# Reading a Nanobody Interface on a DUF2218 Domain, Round by Round

The surface covered here is a mixed one: greasy side chains lie close to a strongly charged rim, and helices supply most of it, with strands alongside. It belongs to a DUF2218 domain-containing protein from the bacterium *Rothia*, and the binder is a nanobody, a single antibody domain that reaches its target mainly through three loops, CDR1, CDR2 and CDR3. Structures and verdicts alike were computed, not measured: a model judged whether each change raised, lowered or preserved binding, and whether any design really binds is unknown.

Target sequence: MSDSAYPALETLTARSRALVATDRPARYAKQLASHFGHKILAEEIADGHRLTFNRDGNFGGYADILVQPLDGADRLILHVYAEDAEKRERLEQVVGGHLERFGEKDGLVVTFTPGD

Starting nanobody: QVQLVESGGGVVQTGDSLMLSCTVSGHLFEFFPFGWFRQTPRKQREFVAAIGDSPSNTIYGNSVKGRFTVSRDNAKNMVYLRMNSLKPEDTAVYFCAVFPNLTTRYDDEKGADYWGQGTQVTVSS

Predicted starting complex, target first:
Amino acid sequence: MSDSAYPALETLTARSRALVATDRPARYAKQLASHFGHKILAEEIADGHRLTFNRDGNFGGYADILVQPLDGADRLILHVYAEDAEKRERLEQVVGGHLERFGEKDGLVVTFTPGD
Amino acid sequence: QVQLVESGGGVVQTGDSLMLSCTVSGHLFEFFPFGWFRQTPRKQREFVAAIGDSPSNTIYGNSVKGRFTVSRDNAKNMVYLRMNSLKPEDTAVYFCAVFPNLTTRYDDEKGADYWGQGTQVTVSS
């Protein structure tokens, strides 16, 4: 979160979360953040990266790529934040779809659950 | 909801060129793959060309390689199909489609999320 040009996270009420089953959470998190970082703003945050999806003032939302311990193992967790349900769903398709492509050999499946 | 609208179809002569356009509504256009398919009354829908989220990530059906070029303009939310050296067998209704993600099967119509209504191309001998 670099400045006031983008909506504050707390104002974005259309949200979802995915807990991605993988034994390589750090590897996929790095791959996903690096891929999008060539196209959009990717900023380090606690436990991962925040992606800001914006094109010429057309704000599409945020996606957080996190690696956090859960039940004794690191887990890959994705959060999506958007202004409305349509934008949230589109962003889920983009982020989830890219990760599924990267993890195709491992059979990765990304399923978002709406809400906090 | 995503809407796709094809345009640019018409009647042309064998050997002519034609460019089809697909206008796409919705956000995050630049992150989705798109494809072109075509259909005649007696055949199943045939894959023509597809383009990923990168301008260089393109694939073509065997019958159109070297003659057709798919491209995109992310600023205008447009996908294009440039058709050169047209033949009577290229006569069909052409559809554009959007896929939900960057899967490896852009050549499979069953993977598409949304379709346009189609535009007719007729190539006279």
């Amino acid at each position: 979160m670099s400045d006031s040009a983008y909506p504050a996270l707390e104002t974005l009420t259309a949200r979802s979360r995915a807990l991605v089953a993988t034994d390589r959470p750090a590897r996929y998190a790095k791959q996903l953040a690096s891929h999008f970082g060539h196209k959009i703003l990717a900023e380090e945050i606690a436990d991962g990266h925040r992606l800001t999806f914006n094109r010429d003032g057309n704000f599409g939302g945020y996606a957080d790529i996190l690696v956090q311990p859960l039940d004794g193992a690191d887990r890959l967790i994705l959060h999506v934040y958007a202004e409305d349900a349509e934008k949230r769903e589109r962003l889920e398709q983009v982020v989830g779809g890219h990760l599924e492509r990267f993890g195709e050999k491992d059979g990765l499946v990304v399923t978002f659950t709406p809400g906090d | 909801q995503v809407q796709l609208v094809e345009s640019g179809g018409g009647v042309v002569q064998t050997g002519d060129s034609l460019m089809l356009s697909c206008t796409v509504s919705g956000h995050l256009f630049e992150f989705f793959p798109f494809g072109w398919f075509r259909q005649t009354p007696r055949k199943q829908r045939e894959f023509v060309a597809a383009i990923g989220d990168s301008p260089s990530n393109t694939i073509y059906g065997n019958s159109v390689k070297g003659r057709f070029t798919v491209s995109r303009d992310n600023a205008k939310n447009m996908v294009y199909l440039r058709m050169n050296s047209l033949k009577p067998e290229d006569t069909a209704v052409y559809f554009c489609a959007v896929f939900p993600n960057l899967t490896t099967r852009y050549d499979d119509e069953k993977g598409a999320d949304y379709w346009g209504q189609g535009t007719q191309v007729t190539v006279s001998s």

Residues are numbered sequentially along each chain as shown. On the target, Phe36, Phe53, Leu91 and Val94 offered hydrophobic surface, while Lys39, Arg55, Arg90 and Arg101 brought positive charge. In the starting model, the binder's CDR1 lay over much of the hydrophobic part, its CDR2 placed an acid near Lys39, and its CDR3 reached His98, Arg101 and Gln93. Each round tested replacements on the best design so far, called the parent.

## Round 1: Phe31Val + Asp53Tyr

Two binder loops changed together. In CDR1, Phe31 packed against the target's Phe36, Lys39, Phe53 and Val94. In CDR2, Asp53 formed a salt bridge with the target's Lys39 and a hydrogen bond to His98.

Against the parent, Phe31Val + Asp53Tyr was predicted to leave the nanobody a poorer binder, so the starting design remained the parent. The model found no placement of the variant it could trust, so there were no new contacts to read. A likely reason is that valine offered less surface than phenylalanine while tyrosine gave up the negative charge facing Lys39; the pair cannot say which mattered more.

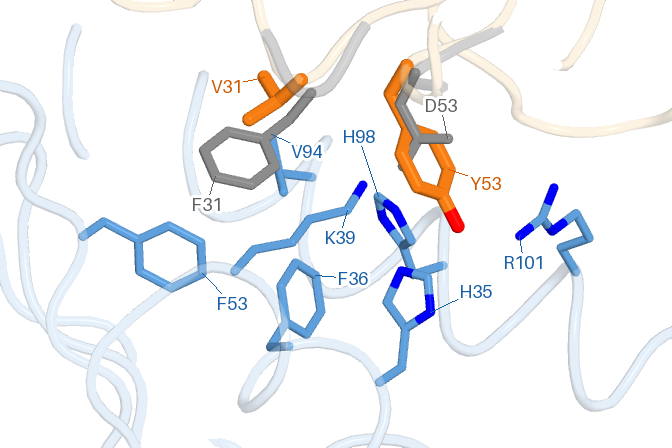
Phe31Val + Asp53Tyr laid onto the parent's pose, with the old side chains in gray, the new ones in orange and target residues including Phe36, Lys39, Phe53 and His98 in blue. Only one of the repeated predictions is pictured each time, with dashes for its possible hydrogen bonds; the text goes by what most predictions agree on, which may be fewer bonds.

## Round 2: Leu28Phe + Asp53Glu

The binder's Leu28, in CDR1, packed on the target's Phe53, Arg90, Leu91 and Val94. Asp53 was again the CDR2 acid bound to Lys39 and His98.

The nanobody bearing Leu28Phe + Asp53Glu was predicted to stick to the target better than the parent, and it became the new parent. Phe28 kept every contact of the old leucine and added Gly60. Glu53 kept its partners, added a hydrogen bond to His35 and a salt bridge with Arg101, and packed on His98. Elsewhere, the binder's His27 lost its hydrogen bond to Asn58, and Leu102 exchanged packing on Arg101 for packing on Gly97. The larger ring and the longer acid probably both suited their surroundings, but they were tested only together.

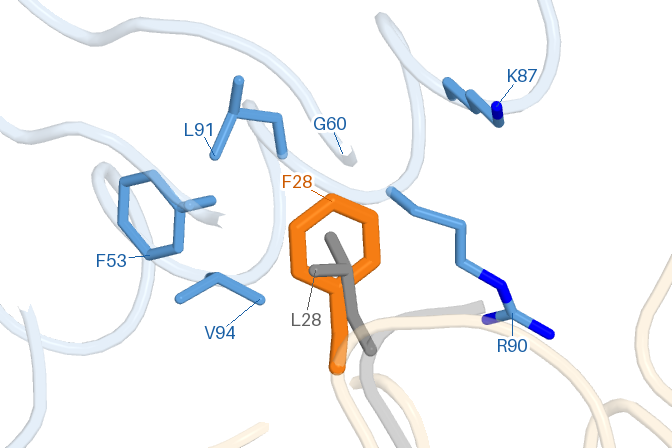
Leu28Phe beside the target's Phe53, Gly60, Arg90, Leu91 and Val94.

## Round 3: Pro100Val + Ala112Tyr

Both replacements fell in CDR3. The binder's Pro100 made only slight contact with the target's Arg90 and Gln93, and Ala112 had no lasting contact with the target.

Pro100Val + Ala112Tyr likely made the nanobody, relative to the parent, a tighter binder, and the pair was carried forward. Val100 now packed on Gln93, while Tyr112 still had no steady partner on the target. The binder's Leu102 regained packing on Arg101 and kept its other contacts. The firmer contact at position 100 may have contributed, but the contacts do not show what Tyr112 added.

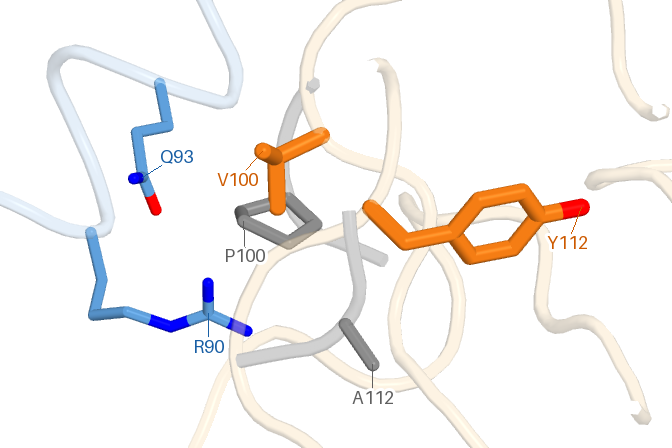
Pro100Val + Ala112Tyr near the target's Arg90 and Gln93.

## Round 4: Phe31Ile

This replacement tested CDR1 position 31 alone. In the current parent, the binder's Phe31 packed on the target's Phe36, Lys39, Ile40, Phe53 and Val94.

Scored: Phe31Ile. Predicted verdict: a large loss. The parent was kept. With isoleucine, the model could not settle on a dependable arrangement of the two proteins. Isoleucine is hydrophobic but has no aromatic ring, so greasiness alone was probably not enough here.

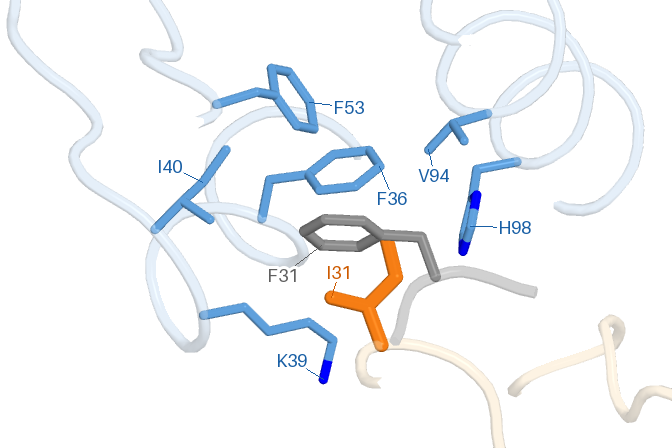
Phe31Ile among the target's Phe36, Lys39, Ile40, Phe53 and Val94.

## Round 5: Pro55Gly

Position 55 lies in CDR2, two residues along from Glu53. The parent's Pro55 had no steady contact with the target.

Per the model, Pro55Gly probably lowered affinity for the target, and the parent stayed in place. Gly55 made no steady contact either, but the binder's Glu53 lost its packing on His98. Glycine is much more flexible than proline, so the loop may have held Glu53 less firmly. That would be an indirect effect, since neither residue at position 55 met the target.

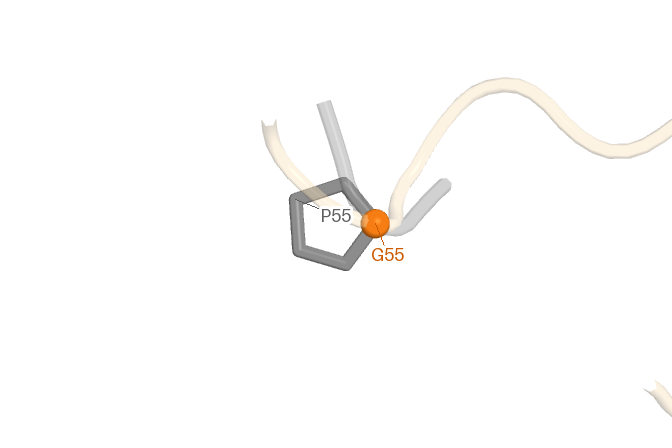
Pro55Gly in CDR2, with no target residue close enough to be drawn.

## Round 6: Phe31Trp + Thr103Glu

Here the binder's Phe31, with its five target partners, was replaced by a larger aromatic residue. In CDR3, Thr103, which packed on the target's Glu100, was replaced by an acid.

Against the parent, Phe31Trp + Thr103Glu was predicted to leave the nanobody a much poorer binder, and neither change was kept. No trustworthy pose emerged for the variant. Tryptophan may have been too bulky for the space phenylalanine filled, and a glutamate near Glu100 would set two negative charges close together. The round cannot separate these explanations.

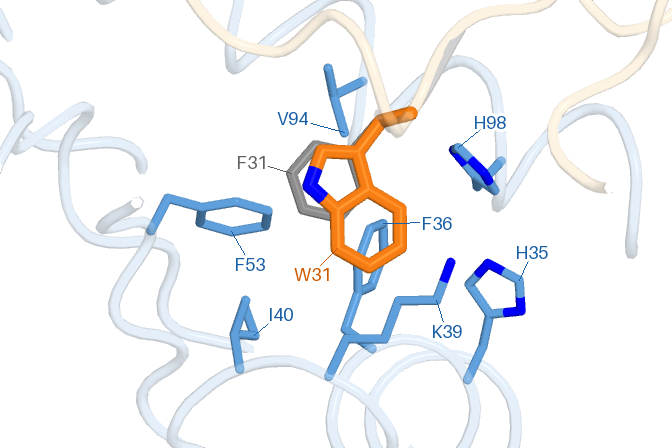
Phe31Trp beside target residues including Phe36, Ile40, Phe53 and Val94.

## Round 7: Glu30Gln + Phe31Asn

These neighbors sit side by side in CDR1. The binder's Glu30 packed on the target's Arg55 and formed a salt bridge with it, while Phe31 held its hydrophobic contacts.

The nanobody bearing Glu30Gln + Phe31Asn was predicted to stick to the target far worse than the parent, which therefore stood. The model gave no reliable interface for the variant. Glutamine removed the charge that paired with Arg55, and asparagine put a small polar group where a ring had met greasy surface. Either change could plausibly hurt, and their shares remain unknown.

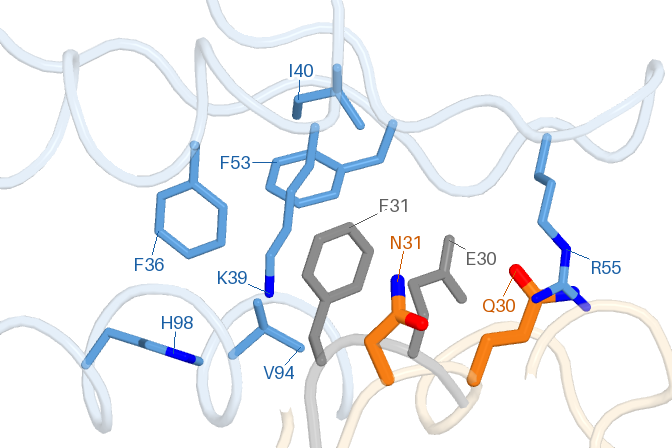
Glu30Gln + Phe31Asn laid onto the parent's pose, near the target's Arg55, Phe36, Phe53 and Val94.

## Round 8: Ser54Asp

The binder's Ser54 is in CDR2, right beside Glu53. It had no steady contact with the target.

Ser54Asp likely made the nanobody, relative to the parent, neither tighter nor looser, and serine was retained. Asp54 also lacked a steady target contact, and no other contact shifted. An added negative charge here probably lay too far from the target's basic residues to matter much.

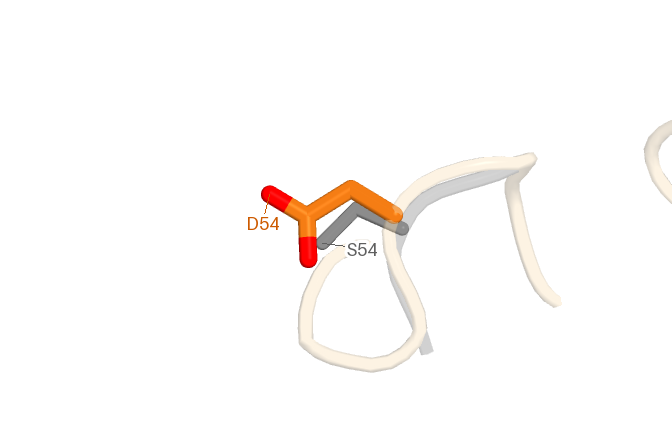
Ser54Asp in CDR2, with no target residue close enough to be drawn.

## Round 9: Phe31Thr + Glu53Arg

This pair replaced the CDR1 ring with a small polar residue and the CDR2 acid with a base. In the parent, the binder's Glu53 formed hydrogen bonds to the target's His35 and His98 and salt bridges with Lys39 and Arg101.

Scored: Phe31Thr + Glu53Arg. Predicted verdict: a large loss. The parent was unchanged. The modelled complex lost its definition, leaving no new contacts to describe. Arginine at position 53 would set positive charge against Lys39 and Arg101, a likely source of repulsion, though the threonine changed at the same time.

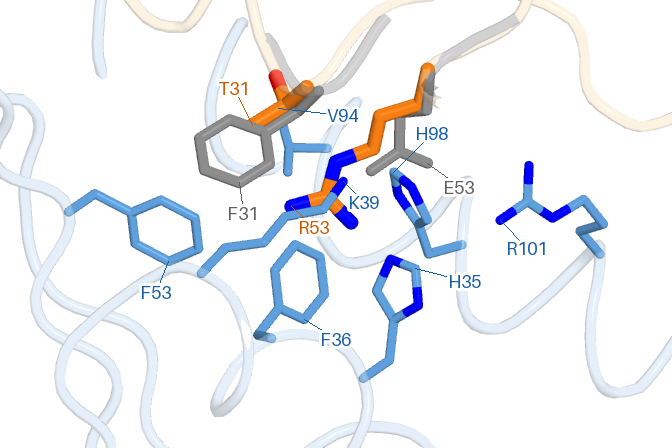
Phe31Thr + Glu53Arg laid onto the parent's pose, near the target's Phe36, Lys39, Phe53 and Arg101.

## Round 10: Phe31Leu

Position 31 was tested alone again, this time with leucine. The binder's Phe31 still packed on the target's Phe36, Lys39, Ile40, Phe53 and Val94.

Per the model, Phe31Leu probably lowered affinity for the target by a large margin, so phenylalanine stayed. The pose could not be predicted with any assurance. Leucine is hydrophobic and fairly large but not aromatic, which again suggests that the ring itself mattered.

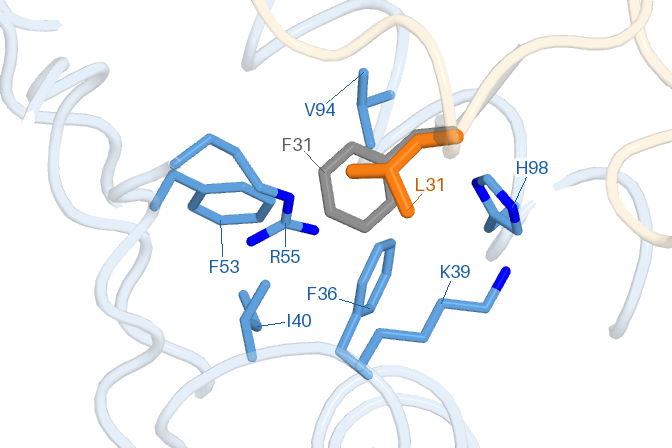
Phe31Leu among the target's Phe36, Lys39, Ile40, Phe53 and Val94.

## Round 11: Glu53Lys

This single replacement reversed the charge at CDR2 position 53. The binder's Glu53 was paired with the target's Lys39 and Arg101 and hydrogen-bonded to His35 and His98.

Against the parent, Glu53Lys was predicted to leave the nanobody a much poorer binder, and the glutamate was kept. The model offered no convincing position for the variant on the target. Lysine would likely be repelled by Lys39 and Arg101, where glutamate had attracted both.

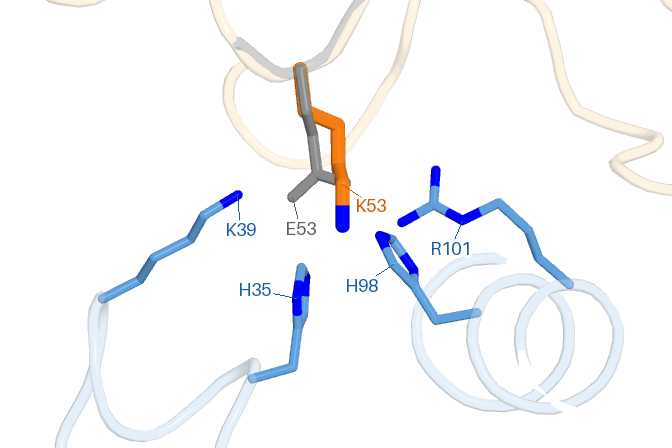
Glu53Lys laid onto the parent's pose, beside the target's His35, Lys39, His98 and Arg101.

## Round 12: Glu53Gln

Glutamine is close to glutamate in size and still polar, but it is neutral. It replaced the same CDR2 acid, with the same four target partners.

The nanobody bearing Glu53Gln was predicted to stick to the target far worse than the parent, which was retained. Once more the model failed to reach a firm interface. Because size and polarity barely changed, the missing negative charge is the likeliest reason.

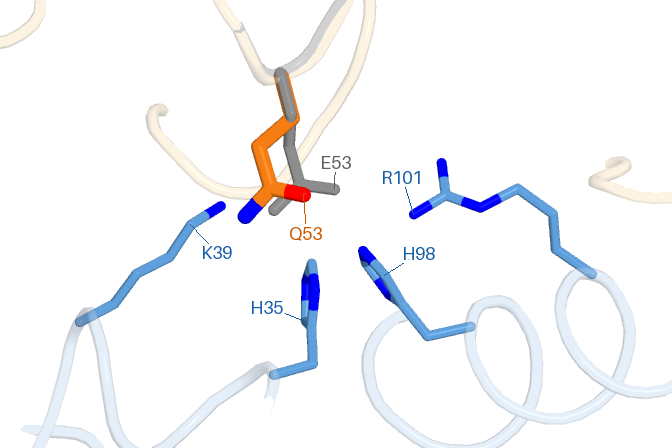
Glu53Gln laid onto the parent's pose, beside the target's His35, Lys39, His98 and Arg101.

## Round 13: Val98Trp + Tyr114Ala

Both positions belong to CDR3. The binder's Val98 had no steady target contact, and Tyr114 only brushed the target's Arg90 and Gln93.

Val98Trp + Tyr114Ala likely made the nanobody, relative to the parent, neither tighter nor looser, and the parent was kept. Trp98 packed on Arg90, Ala114 still grazed that residue, and the binder's Asp113 gained a salt bridge with it. In exchange, Val2 lost its packing on Arg90, Glu53 its packing on His98 and Leu102 its packing on Arg101. These gains and losses may roughly have canceled.

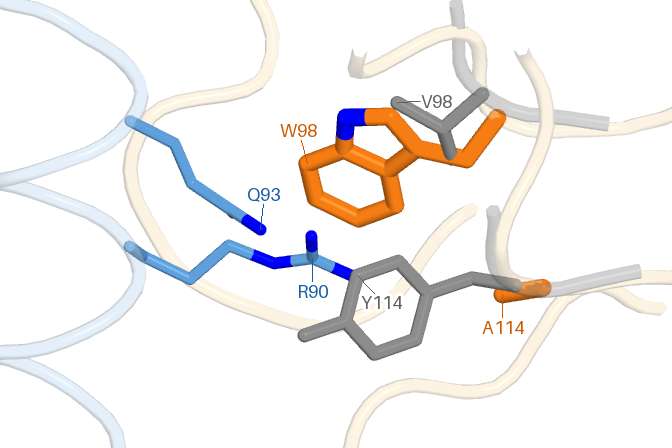
Val98Trp + Tyr114Ala near the target's Arg90 and Gln93.

## Round 14: Phe31Leu + Leu102Gly

Leucine returned at CDR1 position 31, joined by a CDR3 change. The binder's Leu102 packed on the target's Gly97, His98 and Arg101.

Scored: Phe31Leu + Leu102Gly. Predicted verdict: a large loss. The parent went on unaltered. The variant had no pose firm enough to interpret. Glycine has no side chain to pack with, but Phe31Leu alone had already brought a large predicted loss, so the effect of Leu102Gly stays hidden.

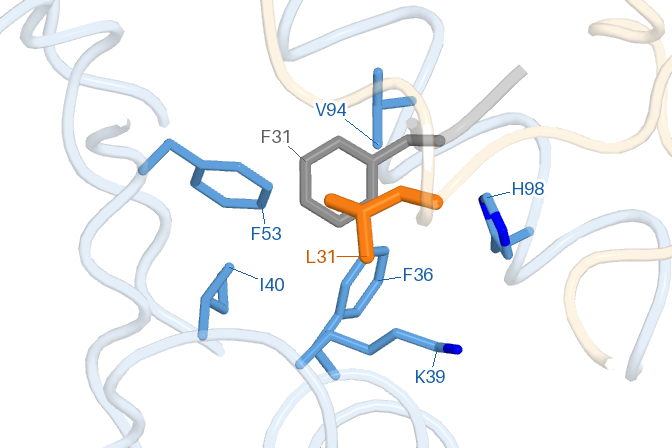
Phe31Leu among the target's Phe36, Lys39, Ile40, Phe53 and Val94.

## Round 15: Phe32Leu + Leu102Ile

The binder's Phe32, next to Phe31 in CDR1, packed on the target's Arg90, Gln93 and Val94. Leu102 again covered Gly97, His98 and Arg101.

Per the model, Phe32Leu + Leu102Ile probably lowered affinity for the target by a large margin, and both old residues were kept. This time the interface could be read. Leu32 kept only a faint touch on Val94, while Ile102 packed on Gly97 and Glu100 but lost His98 and Arg101. The binder's Glu30 stopped packing on Arg55, and Thr103 stopped packing on Glu100. His27 gained a hydrogen bond to Asn58 and packing on Gly60, evidently too little to compensate. Lost packing at both replaced positions is the likely reason, with the shares unresolved.

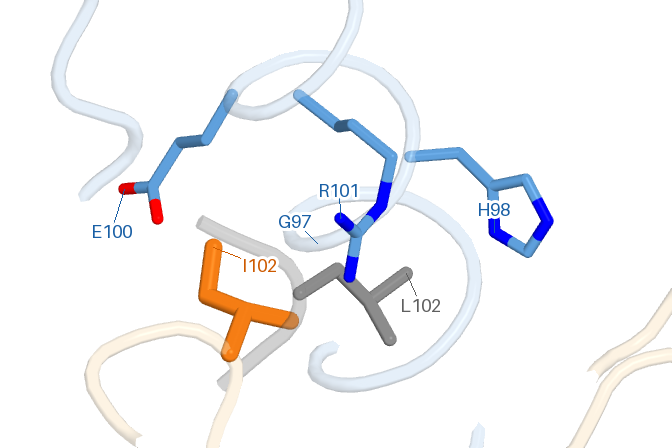
Leu102Ile beside the target's Gly97, His98, Glu100 and Arg101.

## Round 16: Phe34Tyr

The binder's Phe34 lies in CDR1 but had no steady contact with the target. Tyrosine kept the aromatic ring and added a hydroxyl group.

Against the parent, Phe34Tyr was predicted to leave the nanobody a better binder, and it became the new parent. Tyr34 itself still made no steady target contact. The change that did appear was in CDR3, where the binder's Tyr114 gained a hydrogen bond to Gln93. The benefit may therefore have been indirect, but the contacts do not show how position 34 produced it.

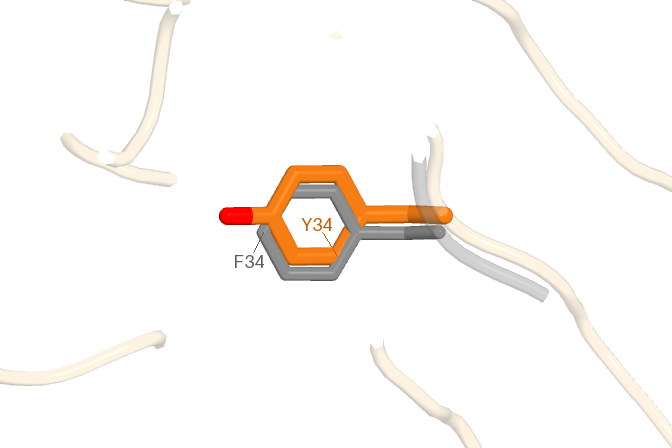
Phe34Tyr in CDR1, with no target residue close enough to be drawn.

## Round 17: Glu30Ile + Phe31Val

The CDR1 neighbors changed together again. The binder's Glu30 held a salt bridge with the target's Arg55, and its backbone formed a hydrogen bond to Lys39. Phe31 packed on its usual five residues.

The nanobody bearing Glu30Ile + Phe31Val was predicted to stick to the target far worse than the parent, which remained in place. No clear binding arrangement came out of the model. Isoleucine cannot pair with Arg55's charge, and valine is smaller than phenylalanine and lacks its ring; both probably worked against the design.

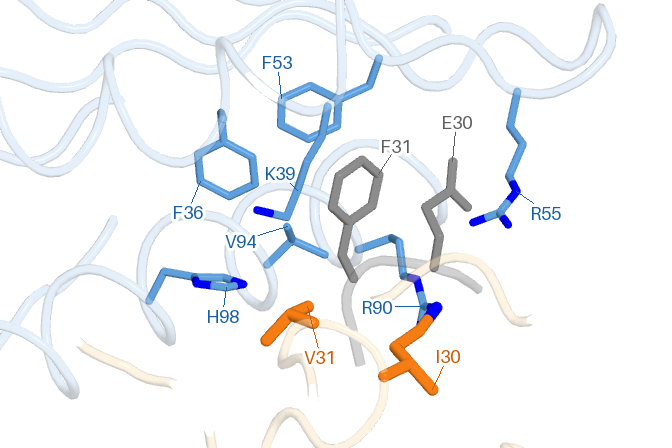
Glu30Ile + Phe31Val near the target's Arg55, Phe36, Lys39, Phe53 and Val94.

## Round 18: His27Glu + Phe31Ile

The binder's His27, in CDR1, packed on the target's Asn58 and Lys87. Phe31 still occupied the hydrophobic patch.

His27Glu + Phe31Ile likely made the nanobody, relative to the parent, a far looser binder, and the parent was not replaced. The predicted complex was too uncertain to yield contacts. Phe31Ile alone had brought a large predicted loss in an earlier parent, so it probably accounts for much of this one; whether Glu27 helped or hurt cannot be told.

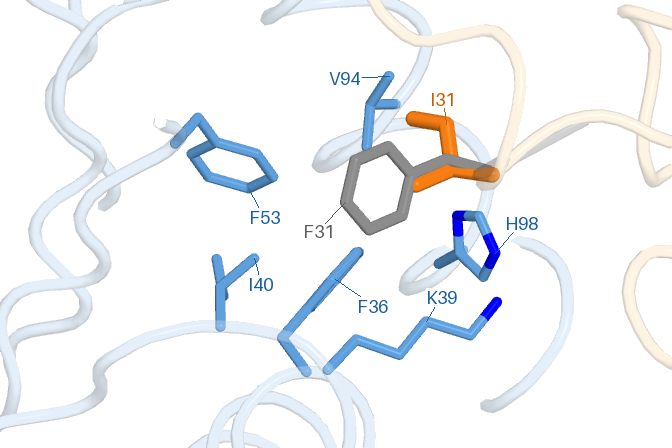
Phe31Ile laid onto the parent's pose, among the target's Phe36, Lys39, Ile40, Phe53 and Val94.

## The design after the last round

The best design was the parent from Round 16. It carried Leu28Phe, Phe34Tyr, Asp53Glu, Pro100Val and Ala112Tyr, and was predicted to bind far better than the starting nanobody.

Final nanobody: QVQLVESGGGVVQTGDSLMLSCTVSGHFFEFFPYGWFRQTPRKQREFVAAIGESPSNTIYGNSVKGRFTVSRDNAKNMVYLRMNSLKPEDTAVYFCAVFVNLTTRYDDEKGYDYWGQGTQVTVSS

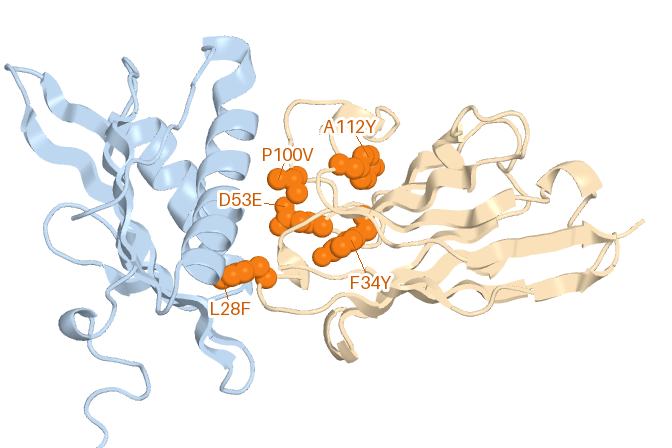
The whole final complex, with the target in pale blue, the binder in pale orange and the side chains that differ from the start as orange spheres.

## What this target wants from a binder

The predictions favor a binder that sets an aromatic ring on the hydrophobic patch and an acid against the nearby basic residues. The ring is Phe31, facing the target's Phe36, Ile40, Phe53 and Val94. Isoleucine and leucine each failed there alone, and valine, tryptophan, asparagine and threonine failed in company. Aliphatic, polar or bulkier substitutes are best avoided.

The acid belongs at position 53, near the target's Lys39 and Arg101. Lysine and glutamine each brought a large predicted loss alone, so negative charge seems essential. Glutamate is favored over aspartate, though that swap was tested only with Leu28Phe. Phenylalanine at position 28 suits the surface around Phe53, Leu91 and Val94, with the same reservation.

Other advice is less certain. Glu30 pairs sensibly with the target's Arg55, but its replacements always came with a change at Phe31. Phe32 and Leu102 appear worth keeping for their packing, though neither was tested alone. Valine at 100 and tyrosine at 112 are favored as a pair.

Residues that do not touch the target still deserve care. Tyrosine was favored over phenylalanine at 34, and proline over glycine at 55, while aspartate at 54 changed little. The broad lesson is to protect the ring and the acid first, then look for gains around them.